# Antibody substitutions against a DUF3060 domain-containing protein

The target is a DUF3060 domain-containing protein from Deinococcus, possibly a single domain of it: MNLRTSRMAALLGTLLGGTFLSLGSAQVVTMTLPGMGQMMSGTDGQRTLTCNNDAVTLSGSNNQLTLKGSCTQVVVNGNKNVVKVATVGQIVVHGNQNTVSWSRSLKGTAPVVKQSGSGNKVGKQ

We start from this antibody Fv, numbered sequentially along each chain: VH: QVQLQESGPGLVKPSQTLSLTCSFSGFSLSDIDNGVGWIRQPSGKGLEWLAHINYKDEKYYNPSLKSRLTISKDTSKNQVSLKITSVTAADTAVYFCARISHVVPGFDSWGQGTLVTVSS VL: DIQMTQSTSSLSASVGDRVTITCRASQSVYKALNWYQQKPGKAVKLLIYWASMLHSGVPSRFSGSGSGTDYTLTISSLQQEDFATYFCQQIQDYPWTFGQGTKLEIK

Modelled complex:
């Protein structure tokens, strides 16, 4: 049972000016840094987070991330990640075979999209 | 092209206020992606993060120096300033400014640095 | 504060060698770790962010790995231009802190 990683991440984030939320199997860590938004790092992880009008960065492989609320920016670094986001202003994807789907744009009819790598799919759901 | 350049006084006497300016081009602090930070490197020592400021004018300071630091920006001039009050010889260092980004969480473009010496 | 330790202050190697540089954090940093290259007279360059992500324009011979407290930067085939000082940095928590640096000297 890999509860130590989840417990340590939550305790460290809360006490030291960052907020850590770790769920699921080992190696999935989330944190909040002032001025940098929320960050998720993991492999084979699954999370639901609320953006709170800030950025969210996902780094890793084979993760599934659901983002509620309004995100100013969503950044995906890595491979084979699947991200669903409710409302977003900008989407940035670095890596391969990532899928990002969005429902509403924060401004205008569509978010700004920047991509690098191959096999990535970014579109409205 | 992103470019940053530091300017400062070169020599400052103990107890005075050190004022530094970062002038940059190729990006704007009106853009959601951007912030600017200050890092210093004392002679023979490692790098020390001092402060940064983002597009929303949110300011973050190294707690060990917070009472002596003031960071500010002028978005229309593409400038960020840092003041350090009550300097001592321990503040002698090369001072760098660098861009911070939400996309790449780190200092992804740096100036070449400016040496500031605190001496009587 | 989270202390970052690079136990090797200087390292000598030849062109073509595989080189590893290590960085240890005083507590877990959860891959919130960057690597930088510093050369005299030149701007510092970001090489690796999030422990293993290669920054745009950085040659593929550079790679990063690690988790928890232990991280490495690897240069798979050292080139003449890789002669520099390398720093790790954690962004897990404020204050953001750097390692002391590892100077890579080419024989």
């Amino acid at each position: 049972m890999n509860l130590r990683t989840s417990r340590m991440a939550a305790l460290l984030g809360t006490l030291l000016g960052g907020t850590f939320l770790s769920l699921g199997s080992a190696q999935v860590v989330t944190m909040t840094l002032p001025g940098m938004g929320q960050m998720m790092s993991g492999t084979d992880g699954q999370r639901t987070l609320t953006c709170n009008n800030d950025a969210v960065t996902l780094s890793g492989s084979n993760n599934q991330l659901t983002l509620k609320g309004s995100c100013t920016q969503v950044v995906v670094n890595g491979n084979k990640n699947v991200v669903k986001v409710a409302t977003v202003g900008q989407i940035v994807v670095h890596g391969n075979q990532n899928t990002v789907s969005w429902s509403r744009s924060l401004k205008g009819t569509a978010p700004v999209v920047k991509q690098s790598g191959s096999g990535n799919k970014v579109g409205k759901q | 092209q992103v470019q940053l350049q530091e300017s400062g006084p070169g020599l400052v006497k103990p107890s005075q206020t050190l004022s530094l300016t970062c002038s940059f081009s190729g990006f704007s602090l009106s853009d959601i992606d951007n912030g600017v930070g200050w890092i210093r490197q004392p002679s023979g020592k490692g790098l020390e993060w001092l402060a940064h400021i983002n597009y929303k004018d949110e300011k973050y300071y190294n707690p060990s120096l917070k009472s002596r630091l003031t960071i500010s920006k002028d978005t229309s001039k593409n400038q960020v300033s840092l003041k350090i009050t009550s300097v001592t010889a321990a503040d002698t260092a090369v001072y760098f400014c660098a861009r911070i980004s939400h996309v790449v969480p780190g200092f992804d473009s740096w100036g070449q640095g400016t040496l500031v010496t605190v001496s009587s | 504060d989270i202390q970052m330790t690079q136990s090797t202050s200087s390292l000598s190697a030849s062109v073509g060698d595989r080189v590893t540089i290590t960085c240890r954090a005083s507590q877990s940093v959860y891959k919130a770790l960057n690597w930088y290259q510093q050369k005299p007279g030149k701007a510092v360059k970001l090489l690796i962010y999030w422990a293993s992500m290669l920054h745009s324009g950085v040659p593929s011979r550079f790679s990063g790995s690690g988790s928890g407290t232990d991280y490495t930067l690897t240069i798979s085939s050292l080139q003449q231009e890789d002669f520099a000082t390398y720093f790790c940095q954690q962004i897990q928590d404020y204050p953001w802190t750097f390692g002391q640096g590892t100077k890579l000297e080419i024989k």

All structures and binding effects here are computed, not measured, and may be mistaken.

1. Our first candidate is heavy-chain I32L, in CDR-H1, where the isoleucine rests against target T72. Predicted affinity is roughly maintained. The leucine meets target Q73 instead, and heavy-chain D33 loses its bonds to target Q73 and K114, while the light chain gains contact with target L3 and M31. Gains and losses may cancel, and we keep the starting design.

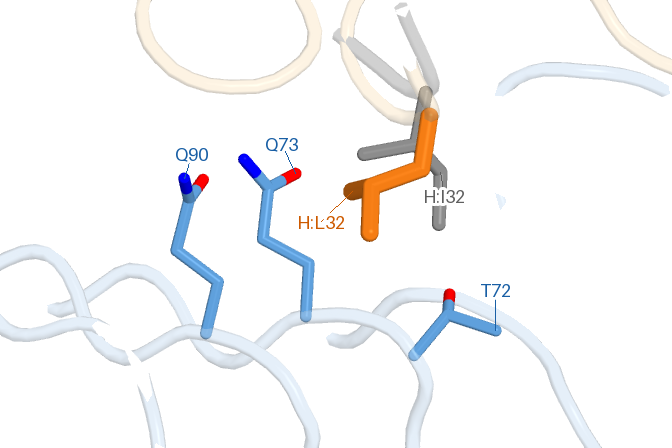
Heavy-chain I32L near target T72, Q73 and Q90, with the old side chain gray, the new one orange and the target's residues blue. These views use one predicted model apiece and draw its polar contacts as dashes; the text goes by what most predictions agree on, which may be fewer bonds.

2. Next is light-chain M53R, in CDR-L2, where the methionine lies against target N77. This variant is predicted to bind far worse, so the methionine stays. The model cannot place it reliably, which leaves no new contacts to inspect. Perhaps a charged arginine is costly to bury where a neutral side chain fits.

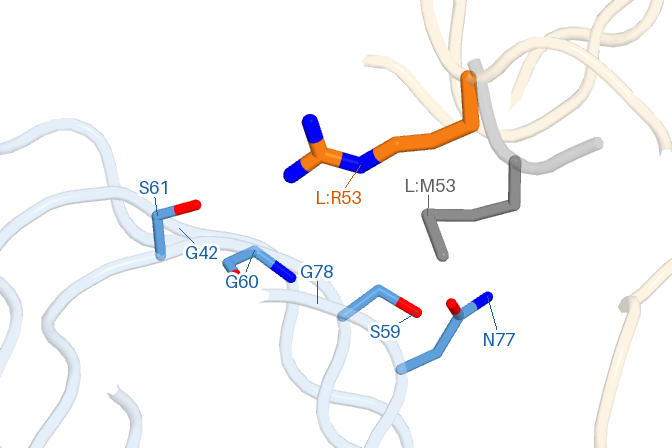
Light-chain M53R, with target S59, S61, N77 and G78.

3. Light-chain Y49W enlarges a framework residue that also touches target N77. Its modelled binding parallels that of the best design so far, and we keep the tyrosine. The tryptophan still reaches N77, but light-chain M53 loses that contact and light-chain A32 parts from target M31. The larger ring seems to offer no net benefit.

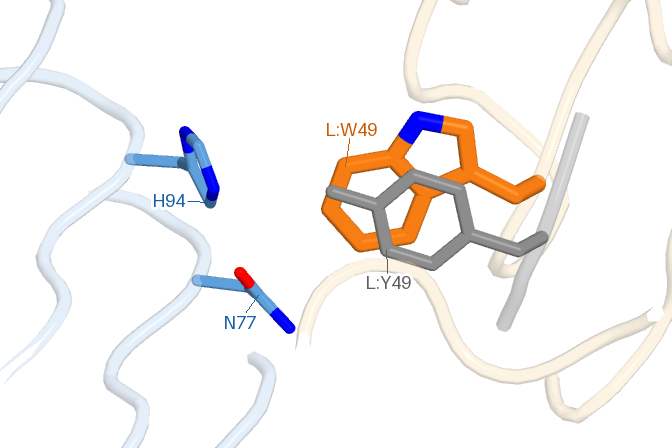
Light-chain Y49W beside target N77 and H94.

4. Now take light-chain W96S, in CDR-L3, where the tryptophan sits against target M36. Introducing serine decreases the predicted affinity, and the substitution is dropped. The resulting structure is too uncertain to read. A broad ring makes a good surface for a methionine, and a small polar serine probably cannot replace it.

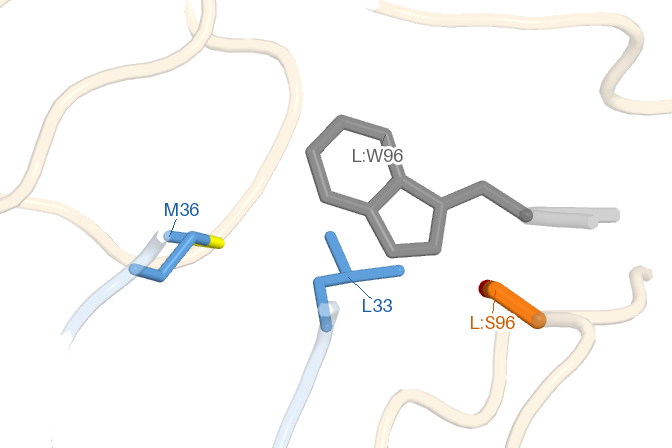
Light-chain W96S, with target L33 and M36.

5. Heavy-chain Y60N changes a CDR-H2 tyrosine that covers the target loop at P34 and G35 and hydrogen-bonds to the G35 backbone. Judged against the best design so far, it confers diminished binding in the model, so we retain Y60. No dependable geometry emerges. Asparagine can form hydrogen bonds too, but it likely lacks the reach and flat surface that suit this loop.

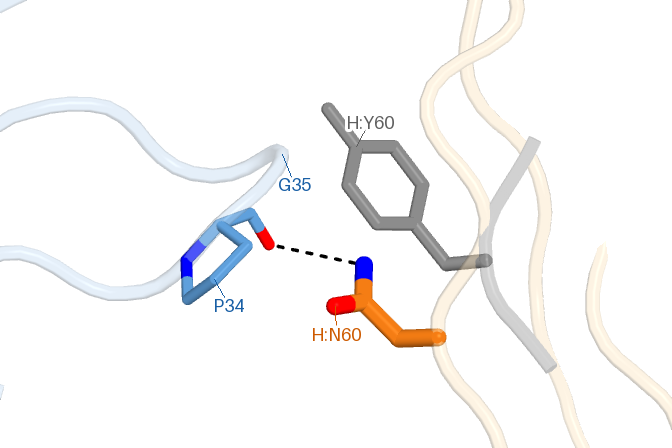
Heavy-chain Y60N at target P34 and G35.

6. This candidate combines heavy-chain H102M, in CDR-H3, with light-chain I91W, in CDR-L3. The histidine touches target M36 and hydrogen-bonds to the target G35 backbone, while the isoleucine only grazes target L33. The binder's predicted grip tightens, and both substitutions go forward. Heavy-chain M102 gives up the hydrogen bond but stays against M36, and light-chain W91 reaches target M31 and M39. Elsewhere, heavy-chain D33 switches its hydrogen bond from target Q73 to Q90. Better nonpolar coverage of the target's methionines is a plausible reason, though we cannot credit either substitution alone.

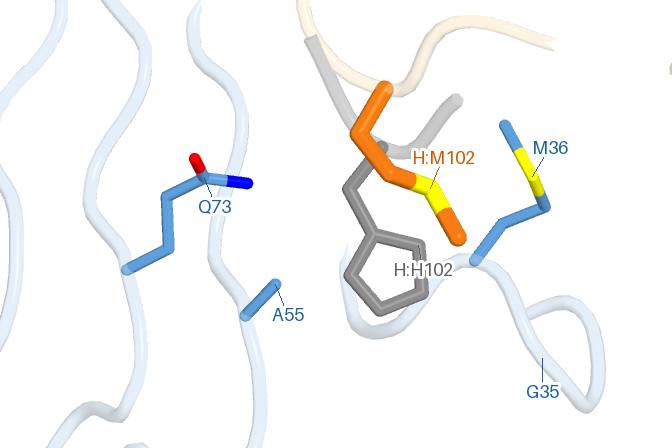
Heavy-chain H102M, with target G35, M36, A55 and Q73.

7. We turn to heavy-chain E58T, in CDR-H2, where the glutamate just brushes target G35. Predicted affinity worsens sharply, and E58 stays. The model gives no trustworthy placement for this variant, and so faint an original contact does not explain so large a loss.

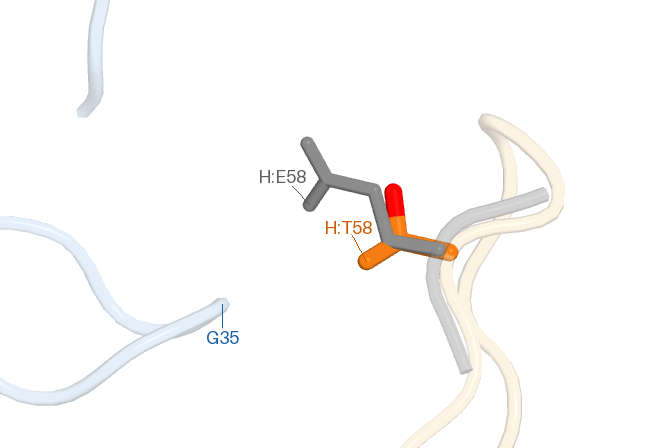
Heavy-chain E58T near target G35.

8. Here light-chain W91I and Q92Y come together. The tryptophan touches target M31 and M39, and the glutamine also meets M31. The variant is expected to bind worse, so neither substitution is kept. Light-chain Y92 contacts target L3 and M31, but the restored I91 only skims target L33, which light-chain Y94 and W96 no longer touch. Losing the large ring at position 91 may be responsible, although the tyrosine could share the blame.

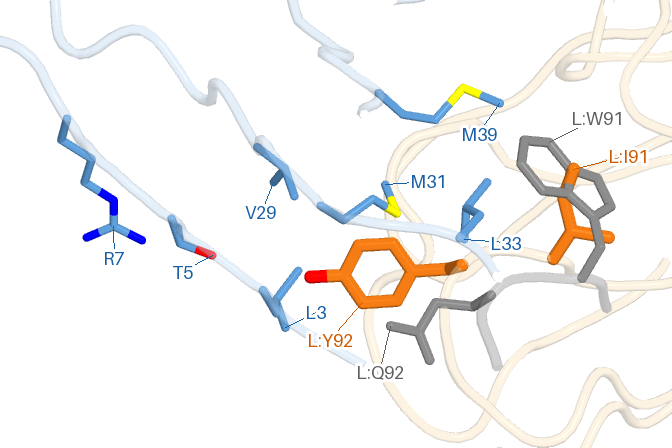
Light-chain W91I and Q92Y, with target L3, V29, M31, L33 and M39.

9. Heavy-chain D31G removes a CDR-H1 side chain that forms a salt bridge with target K114. Its computed binding is about level with the best design so far, which stands. The glycine makes no lasting contact, and heavy-chain D33 also loses its bonds to target Q90 and K114. These polar links may be worth little overall, perhaps because water competes for the same groups.

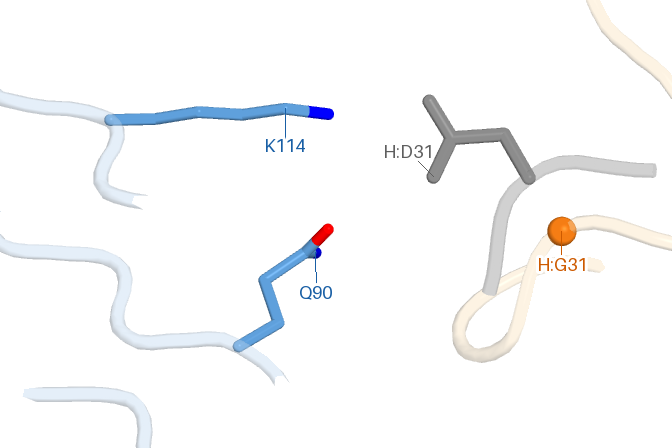
Heavy-chain D31G, with target Q90 and K114.

10. Light-chain Q92K replaces the CDR-L3 glutamine that lies against target M31. Introducing lysine increases the predicted affinity, and we carry it forward. The lysine makes only glancing contact with target M31 and L33. Heavy-chain I32 regains target T72, while light-chain A32 loses M31. These small shifts do not explain the improvement.

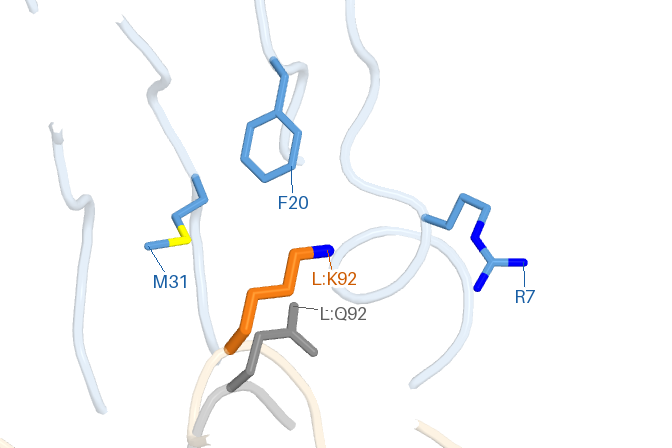
Light-chain Q92K among target R7, F20 and M31.

11. Now consider heavy-chain P105I, in CDR-H3, where the proline currently touches target M36. Compared with the best design so far, it confers improved predicted binding, and it is kept. The isoleucine settles against target M39, and light-chain W96 picks up contact with M36. A branched hydrophobic side chain may fit this methionine-rich surface better, and releasing the proline's backbone constraint could also help.

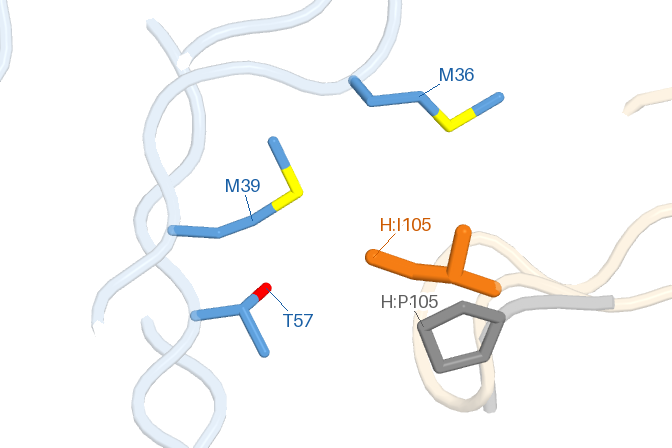
Heavy-chain P105I, with target M36, M39 and T57.

12. Heavy-chain I32L comes up again in this changed background, with the isoleucine against target T72. The modelled grip stays much as it was, and we keep the isoleucine. As before, leucine moves over to target Q73, and this time light-chain Y30 loses target L3. The position appears to accept either isomer.

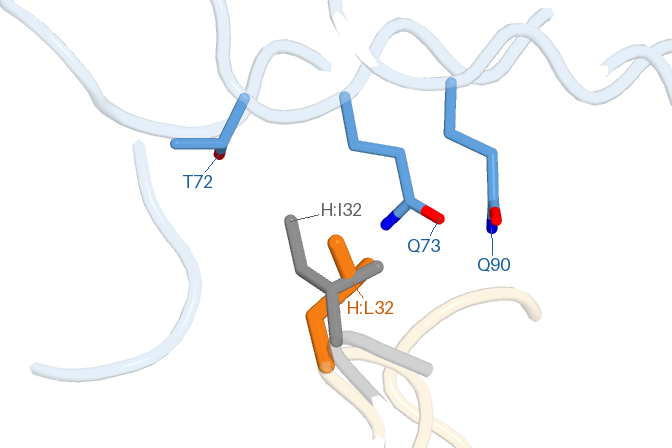
Heavy-chain I32L beside target T72, Q73 and Q90.

13. This candidate pairs heavy-chain E58K with light-chain K31V, in CDR-L1. The glutamate lightly touches target G35, and the original lysine is equally marginal at target S41. Predicted affinity worsens, and the pair is set aside. Heavy-chain K58 finds no stable partner, light-chain V31 still only grazes S41, and light-chain Y30 loses target M31. From this candidate alone, we cannot say which substitution is costly.

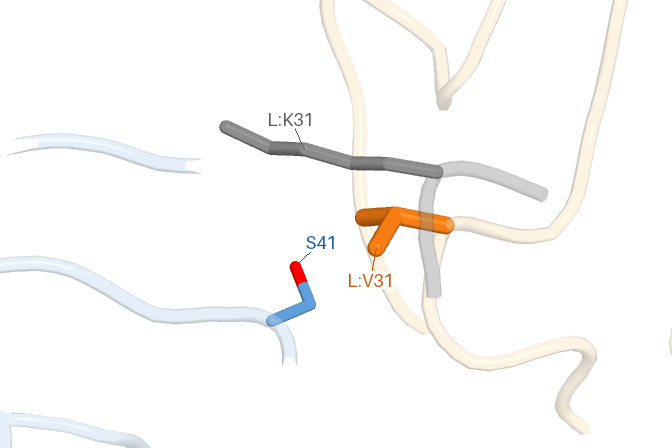
Light-chain K31V near target S41.

14. Heavy-chain E58K now appears by itself, replacing the glutamate at the fringe of target G35. This variant is predicted to bind worse than the best design so far, so it is dropped. Again the lysine has no steady contact, and light-chain Y30 loses target M31, despite new contacts elsewhere. E58K could therefore account for the previous loss. The glutamate may support the interface indirectly, but charge alone is an incomplete explanation, since neutral threonine costs more in its earlier background.

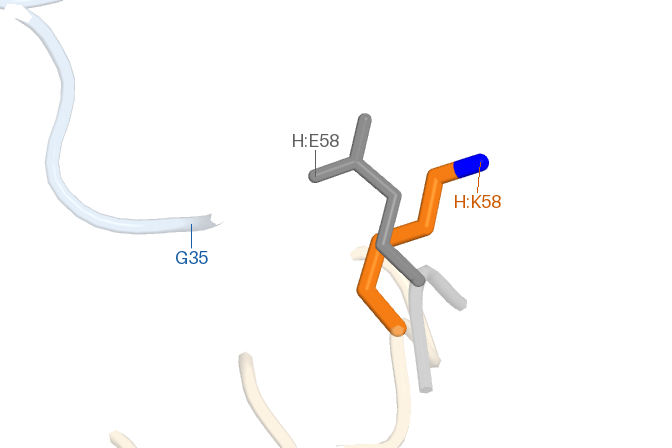
Heavy-chain E58K near target G35.

15. Light-chain Y30G removes a CDR-L1 ring that spans target L3, V29 and M31. Its predicted binding parallels that of the best design so far, and the tyrosine stays. Glycine retains only faint contact with target V29, M31 and S41. The contacts do not explain this tolerance, which suggests that a well-connected side chain can still be dispensable.

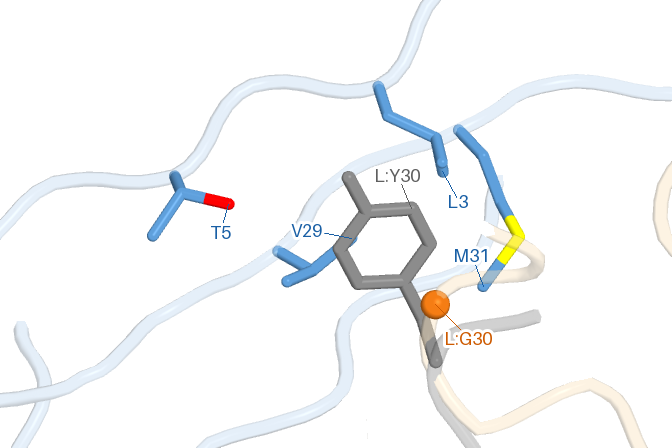
Light-chain Y30G, with target L3, T5, V29 and M31.

The best design overall is candidate 11, carrying heavy-chain H102M and P105I with light-chain I91W and Q92K. Its interface is modelled with confidence, and it is predicted to bind far better than the starting design.

Here is its sequence: VH: QVQLQESGPGLVKPSQTLSLTCSFSGFSLSDIDNGVGWIRQPSGKGLEWLAHINYKDEKYYNPSLKSRLTISKDTSKNQVSLKITSVTAADTAVYFCARISMVVIGFDSWGQGTLVTVSS VL: DIQMTQSTSSLSASVGDRVTITCRASQSVYKALNWYQQKPGKAVKLLIYWASMLHSGVPSRFSGSGSGTDYTLTISSLQQEDFATYFCQQWKDYPWTFGQGTKLEIK

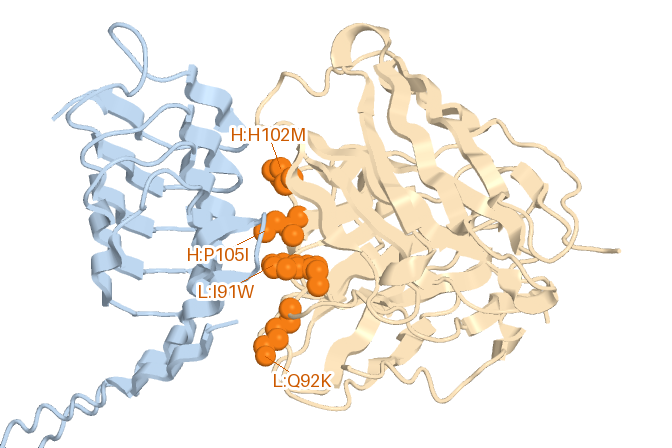
The whole final complex, with the target pale blue, the binder pale orange and the side chains that differ from the start as orange spheres.

So what does this target want from a binder? The predictions favor hydrophobic and aromatic side chains over its strand residues M31, L33, M36 and M39. Heavy-chain M102 and light-chain W96 meet target M36, while heavy-chain I105 and light-chain W91 meet target M39. The gain from M102 and W91 is established only as a pair. Light-chain W50 also covers target M31 and M39, though no candidate tests it.

At the target's P34 and G35 loop, the predictions favor tyrosine, which offers both a ring and a hydrogen bond to the backbone. Heavy-chain Y60 plays this role, as does the untested light-chain Y94. They also favor methionine at light-chain 53, beside target N77, lysine at light-chain 92, which ends up against target L3, and glutamate at heavy-chain 58, despite its slight contact.

The predictions argue against shrinking light-chain W96 or heavy-chain Y60 to small polar residues, placing arginine at light-chain 53, or replacing heavy-chain E58 with threonine or lysine. They are largely indifferent to the substitutions tried at heavy-chain 31 and 32 and light-chain 30 and 49. Overall, they favor covering the target's methionines with large nonpolar side chains while preserving the tyrosines and glutamate around its loop.